The starting design was a 126-residue nanobody modelled against a TfoX N-terminal domain-containing protein from Mucilaginibacter. All structures and binding outcomes described here were computed, not measured.

Target sequence: MVNEALLNRIREALMDVSPIYEKRMFGGICFMVDDKLCICVNKEEALFRINPDDFEEALEMDGVRPMQQQKRIAKGYVFVHEDALNDKREFDNWINKALEYNKVAKASKKKKA

Starting nanobody: QVQLVESGGGSVQAGGSLRLSCAASGNTDDVDAYGWFRQAPGKEREGVAALFTEVPVTYYADSVKGRFTVSLDNAKNTVYLQMNSLKPEDTALYYCAAALNVGWDKGLSESEYNYWGQGTQVTVSA

Predicted starting complex, target first:
């Protein structure tokens, strides 16, 4: 169900990030940073929450698709296929995009302690 | 443990509207998705509409797209199904359901839902 290799790779990339916890969501594991959804991992892809202003540019990159069902698009949420994350520079760029947006993102649920 | 109580069902003439409510209680912070399902006499239960709690994603069955709208009031932990332009084919027992961890593309798959309400009847007459 969950891509363990990719999950562990992302855990390592986020090991100095705090506060952070993992939560089961979307049939996989999501990293909640500062109580906000940041990065998720499923079987073949990672979901990155990025700045909506960069969304259209991100979709032009190989292996990137929107979080879209029917004709509704969740701006700022992109799935990146694991093949597009093999290159360390590209992987690090995606991690950094998500962490930078997380600093200003709003929680979808206004939630508790 | 999540408890779900539906309300708002009833009888209406074709072309009419109804708004179903689903009050959720218990460990609602653990809910990944809420869904509306329906079962007409002699048919299998089918997914109607679903929404995810942490992202702005909603799903609709093709048969109801454009007519039904699912929404969530987080302050009241209440899920709504606004049903417009109702047809006799919409007659069914409507269920609210909650899922703890469902794939983002499986919002209408009933096997992914952990908690279910008792259902509320909607009857649409010609």
């Amino acid at each position: 169900m969950v891509n363990e290799a990719l999950l562990n790779r992302i855990r390592e990339a986020l090991m100095d990030v705090s506060p952070i916890y993992e939560k089961r969501m979307f049939g996989g594991i999501c990293f909640m940073v500062d109580d906000k959804l940041c990065i998720c991992v499923n079987k073949e892809e990672a979901l990155f929450r990025i700045n909506p202003d960069d969304f259209e540019e991100a979709l032009e990159m190989d292996g990137v698709r929107p979080m879209q069902q029917q004709k509704r698009i969740a701006k700022g949420y992109v799935f990146v296929h694991e093949d597009a994350l093999n290159d360390k520079r590209e992987f690090d760029n995606w991690i950094n995009k998500a962490l930078e947006y997380n600093k200003v993102a709003k929680a979808s649920k206004k939630k508790k302690a | 443990q999540v408890q779900l109580v539906e309300s708002g069902g009833g009888s209406v003439q074709a072309g009419g509207s109804l708004r179903l409510s689903c009050a959720a209680s218990g460990n609602t912070d653990d809910v990944d998705a809420y869904g509306w399902f329906r079962q007409a006499p002699g048919k299998e239960r089918e997914g109607v509409a679903a929404l995810f709690t942490e992202v702005p994603v909603t799903y609709y069955a093709d048969s109801v797209k454009g007519r039904f709208t699912v929404s969530l009031d987080n302050a009241k932990n209440t899920v709504y199904l606004q049903m417009n332009s109702l047809k006799p084919e919409d007659t069914a027992l409507y269920y609210c359901a909650a899922a703890l961890n469902v794939g983002w593309d499986k919002g209408l798959s009933e096997s992914e839902y952990n908690y279910w309400g008792q259902g509320t009847q909607v009857t649409v007459s010609a």

Residues are numbered sequentially along each chain, without an antibody numbering scheme. The nanobody sat mainly on its CDR2 and CDR3 loops. Its Phe52, Val55 and Trp104 gathered around target Phe26, and the latter two also touched Met67. To one side, binder Glu54 formed a salt bridge with target Lys23, while binder Asn101 hydrogen-bonded to the target backbone from Met25 to Gly27. To the other, binder residues 57 to 60 lay along the target loop spanning Met67 to Arg72. Each trial made replacements in the best design so far, called the incumbent.

Following G103D, predicted affinity stayed about level with the starting design, which remained the incumbent. This CDR3 position only grazed target Phe26 and Gly27, as either glycine or aspartate. Binder Glu54 gained a salt bridge to target Lys109, without evident benefit.

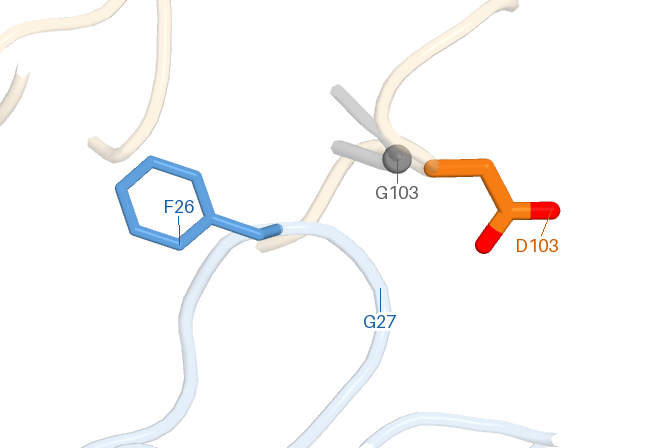
G103D beside target Phe26 and Gly27, with the old side chain gray, the new one orange and target residues blue. In every panel, a dashed line is a polar contact in that particular model; some don't hold up in repeat predictions, and the text doesn't count them.

Once T28P+E54D+G103D was introduced, the modelled interaction weakened, and the set was dropped. The variant could not be placed reliably. Aspartate is one carbon shorter than glutamate and may have fallen short of target Lys23 and Met25, but the proline in CDR1 could also have been responsible.

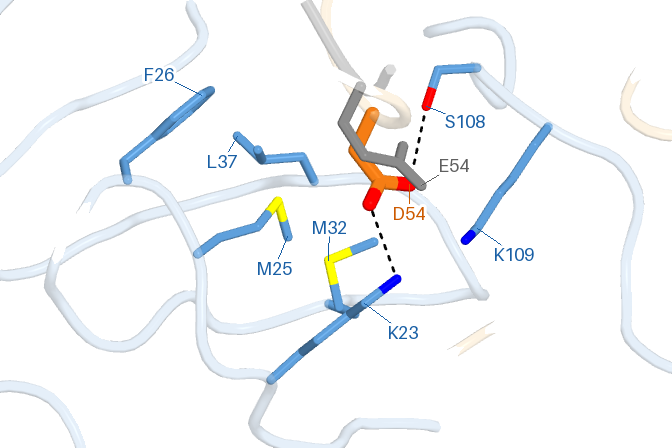
E54D among target Lys23, Met25, Ser108 and Lys109.

What W104F did to predicted binding was essentially nothing, so tryptophan stayed. The smaller ring lost target Phe26 but still rested against Met67, Gln68, Gln69 and Phe79, suggesting that either aromatic could cover this patch.

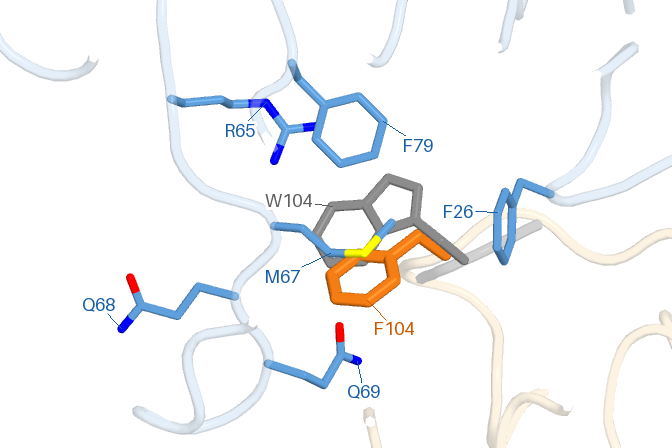
W104F with target Phe26, Met67, Gln68, Gln69 and Phe79.

A99S+G103R left the binder about as potent as the incumbent in the predictions, and was not kept. Position 99 had no lasting target contact before or after, and arginine, like glycine, merely brushed target Phe26 and Gly27.

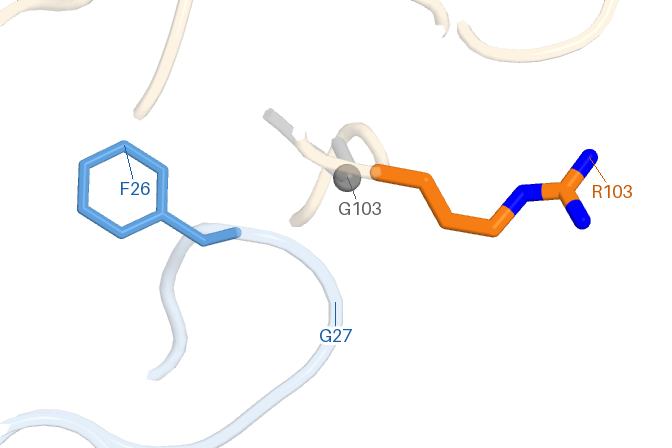
G103R next to target Phe26 and Gly27.

Following E54Y+L100P, predicted affinity increased, and this variant became the incumbent. Tyr54 gave up the salt bridge but lay against target Lys23, Met25, Met32 and Lys109, keeping the backbone hydrogen bond to Ser108. A ring plausibly suited this surface of methionines and lysine hydrocarbon chains. Pro100, like the leucine, hardly reached target Arg24, though it may have reshaped CDR3, where Asn101 and Val102 each lost a hydrogen bond. Binder Val31 gained one to target Lys109. Neither replacement was tested alone.

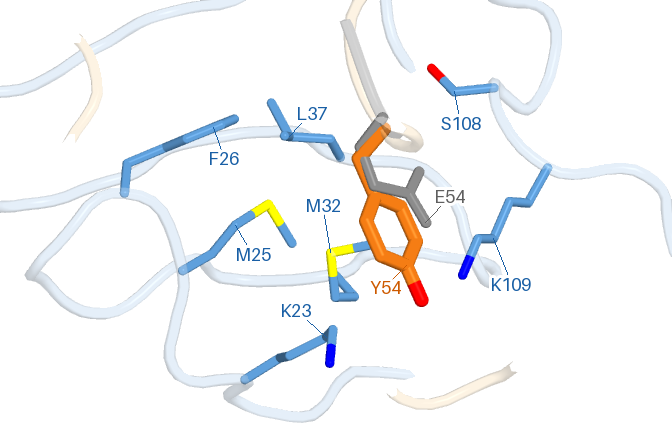
E54Y among target Lys23, Met25, Met32, Ser108 and Lys109.

With P56I in place, the computed interaction weakened greatly, and proline was retained. Pro56 had nestled against target Ala74 and Tyr77, whereas the variant had no dependable binding position. Proline's compact, rigid ring may have held a CDR2 shape that a branched side chain could not.

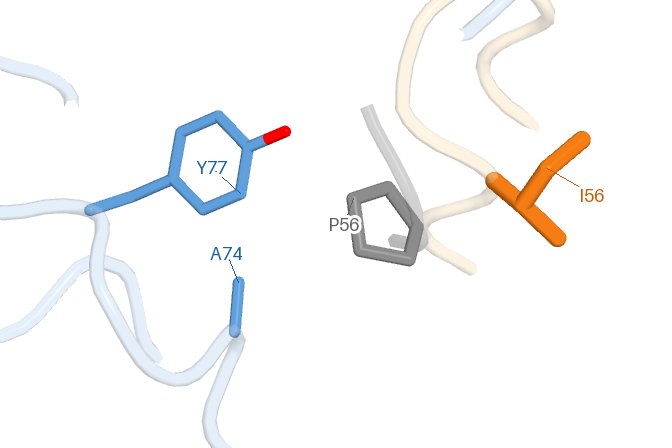
P56I, laid onto the earlier design's pose, near target Ala74 and Tyr77.

The predicted effect of Y59S+V102Y was to reduce binding, so the incumbent stood. Ser59 exchanged packing against target Gln69 for a hydrogen bond to Gln70, while position 102 stayed peripheral. CDR1 traded two bonds to target Lys109 for contacts with Lys23 and Met25. Lost bulk at position 59 was one possible cause.

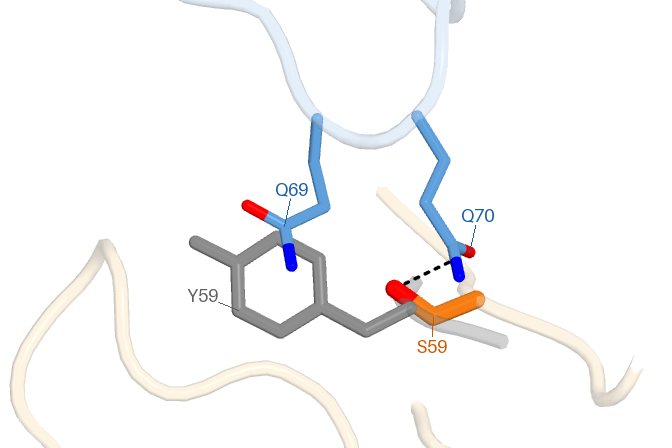
Y59S beside target Gln69 and Gln70.

G103R, now alone, rendered the binder more potent in the model and was carried forward. Arginine still only skimmed target Phe26 and Gly27, so the contacts did not explain the gain. Its earlier, neutral trial had included A99S and lacked E54Y+L100P, which suggests that its value depended on the surrounding sequence.

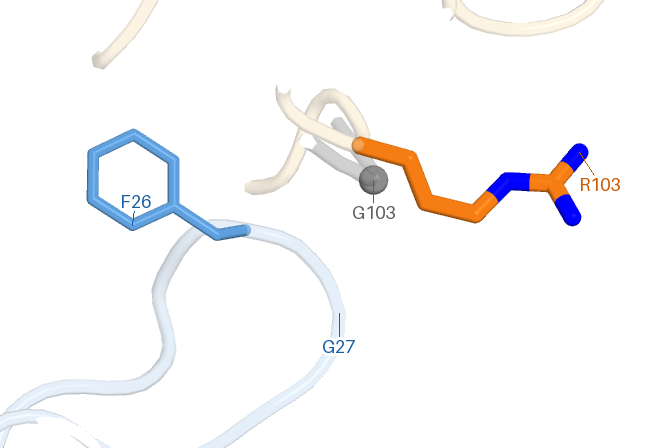
G103R alongside target Phe26 and Gly27.

After D105P, computed affinity fell below the incumbent's, and aspartate stayed. Pro105 gained a backbone hydrogen bond to target Gln69, but binder Asn101 lost its bonds to the backbone of target Phe26 and Gly27, and binder Asp29 lost its bond to target Lys109. Constraining CDR3 here apparently cost more than it returned.

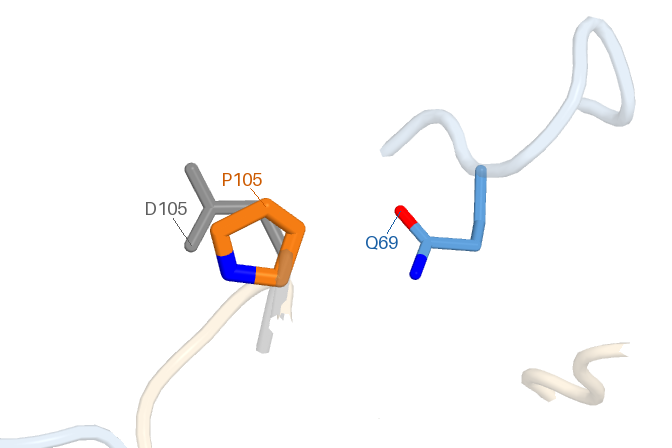
D105P near target Gln69.

Once V57F was introduced, the predicted interaction weakened, and the replacement was set aside. The ring kept target Met67 and added Ala74, yet binder Thr28, Asp29 and Val31 all lost their backbone hydrogen bonds to target Lys109. In this setting, accommodating the extra bulk may have displaced CDR1.

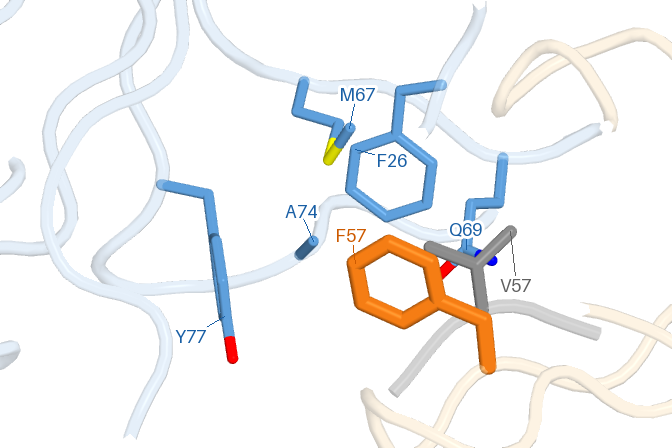
V57F with target Met67, Gln69, Ala74 and Tyr77.

What Y59L+G107L did to modelled binding was reduce it, leaving the incumbent unchanged. Leu59 touched target Gln70 as well as Gln69, and position 107 made no steady contact as either residue. The contacts offered no explanation, although replacing a glycine can restrict a loop.

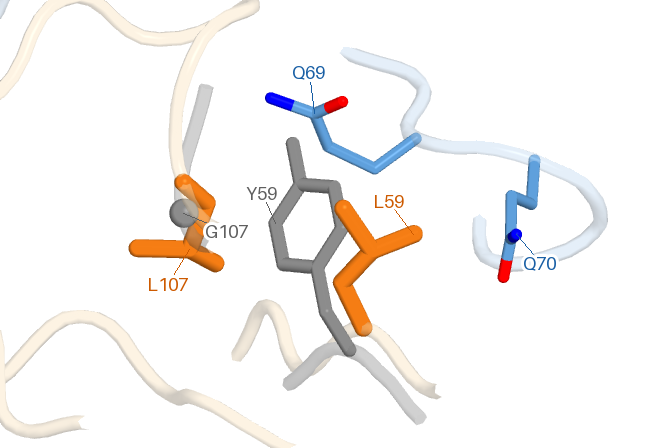
Y59L+G107L with target Gln69 and Gln70.

V55H+V57I+T58D was predicted to make the binder less potent and was discarded. The more polar His55 lost target Tyr77, Ile57 moved from target Met67 to Arg72, Ile73 and Ala74, and Asp58 formed a salt bridge with target Lys109. The nanobody shifted, and CDR1 lost three backbone bonds to that lysine. No single replacement could be blamed.

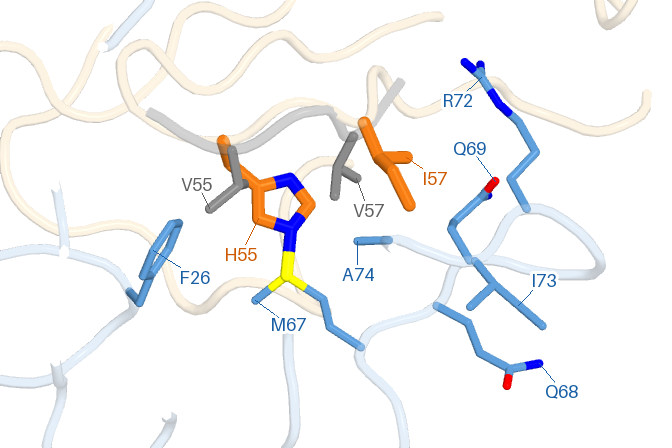
V55H+V57I among target Phe26, Met67, Arg72, Ile73 and Ala74.

Following V31I+R103E+D105P, expected affinity decreased, and none of the three was kept. Ile31 lost the backbone bond to target Lys109, as binder Thr53 lost its packing there. Glu103 had no persistent contact, and Pro105 only grazed target Gln69. Since D105P had been unfavorable alone, the charge reversal at 103 was not necessarily the cause.

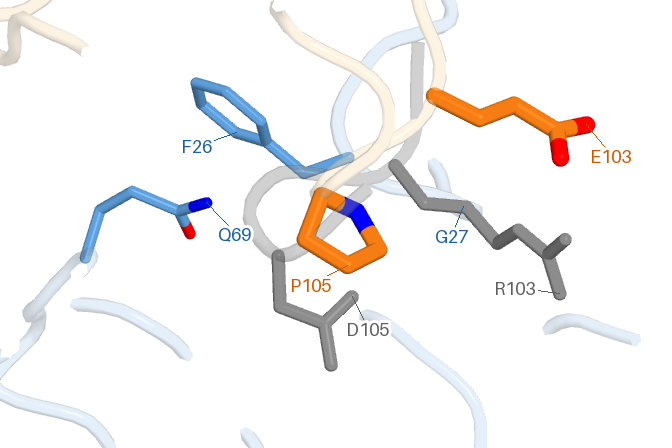
R103E+D105P with target Phe26, Gly27 and Gln69.

When V57F+G107L went in, the modelled interaction weakened, and the incumbent held. Phe57 again reached target Met67 and Ala74, while Leu107 scarcely met Gln69. Binder Asp29 and Val31 lost their bonds to target Lys109, echoing V57F alone, and binder Val55 came away from target Met67.

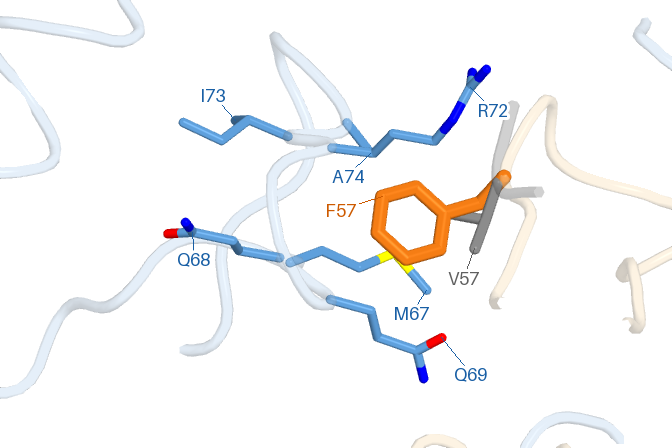
V57F beside target Met67, Gln69, Arg72 and Ala74.

The effect of Y54N+T58R on predicted binding was a large reduction, and the pair was rejected. No trustworthy pose emerged. Small, polar asparagine probably could not replace the tyrosine's broad packing, and Arg58 put a positive charge where threonine had hydrogen-bonded to target Arg72. Either could have done the damage.

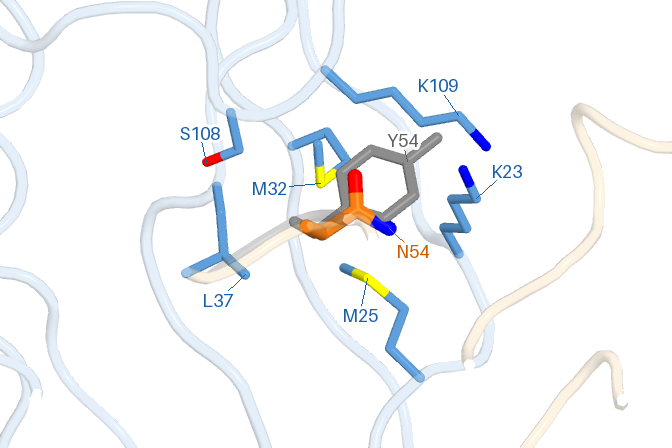
Y54N among target Lys23, Met25, Met32 and Lys109.

Y59L by itself made the binder more potent in the predictions and joined the incumbent. Leucine kept the contact with target Gln69 and added Gln70, perhaps fitting their side-chain carbons better than a flat ring did. This also pointed to G107L as the liability in Y59L+G107L, which had been built on the same incumbent.

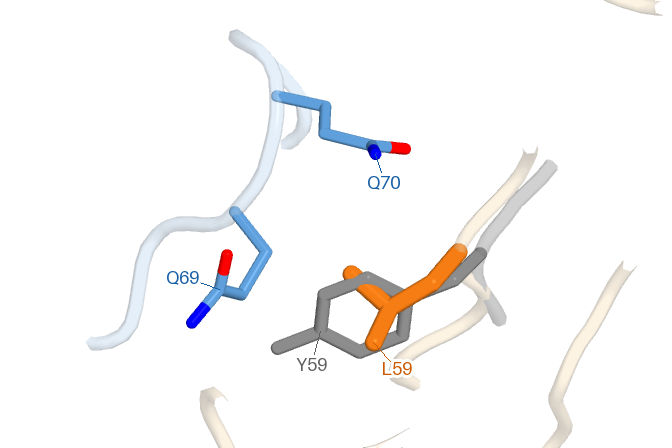
Y59L next to target Gln69 and Gln70.

Following F52Y+V57F+T58S, predicted affinity increased, and all three were kept. Tyr52 stayed against target Phe26, while Phe57 extended valine's contacts with target Met67 and Gln69 to Gln68, Arg72 and Ala74. Ser58 made only glancing contact. Binder Tyr60 gained packing against target Arg72, though Pro56, Leu59 and Trp104 each shed a contact. Because V57F alone had been unfavorable, the accompanying replacements or the earlier Y59L may have helped accommodate the ring.

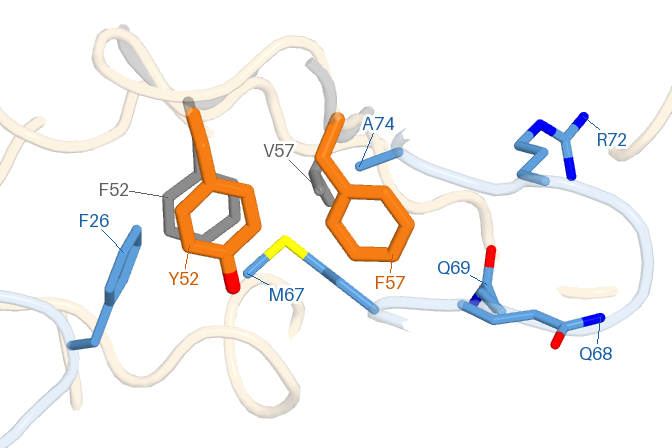
V57F+F52Y with target Phe26, Met67, Gln68, Gln69, Arg72 and Ala74.

That variant was the best overall. It carried F52Y+E54Y+V57F+T58S+Y59L+L100P+G103R, had a confidently modelled interface, and was predicted to bind far better than the starting design.

Final nanobody: QVQLVESGGGSVQAGGSLRLSCAASGNTDDVDAYGWFRQAPGKEREGVAALYTYVPFSLYADSVKGRFTVSLDNAKNTVYLQMNSLKPEDTALYYCAAAPNVRWDKGLSESEYNYWGQGTQVTVSA

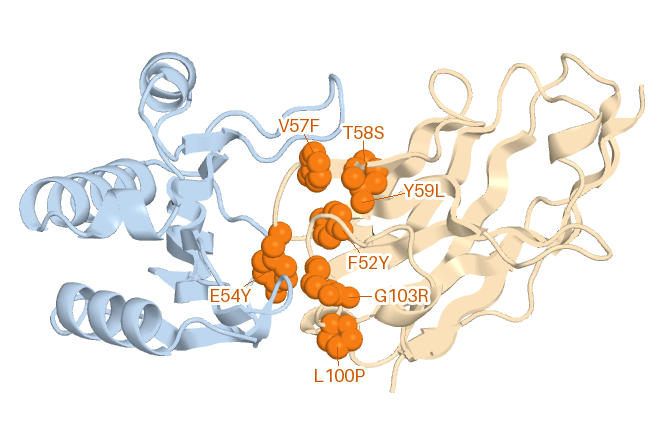
The final complex, with the target pale blue, the binder pale orange and side chains that differ from the start as orange spheres.

Against this target, the predictions favored covering Phe26, Met67, Tyr77 and Phe79 with aromatic and nonpolar side chains: a ring at binder position 52, valine at 55, proline at 56, and tryptophan or phenylalanine at 104. The best designs also set Tyr54 against target Met25, Met32 and the neighboring lysines, Leu59 against target Gln69, and Arg103 beside target Phe26. Phenylalanine at 57 was favored only in the company of Tyr52, Ser58 and Leu59.

Polar contacts framed this core in the final model. Binder Asn101 bonded to the backbone of target Phe26 and Gly27, the CDR1 backbone held target Lys109, binder Asp32 paired with target Lys23, and framework Asp62 and Lys65 reached target Gln70. The predictions disfavored isoleucine at 56, proline at 105, leucine at 107, and combinations that put a short polar residue at 54 or a charge at 58. They also tended to disfavor replacements that won a local contact while breaking CDR1's hold on target Lys109.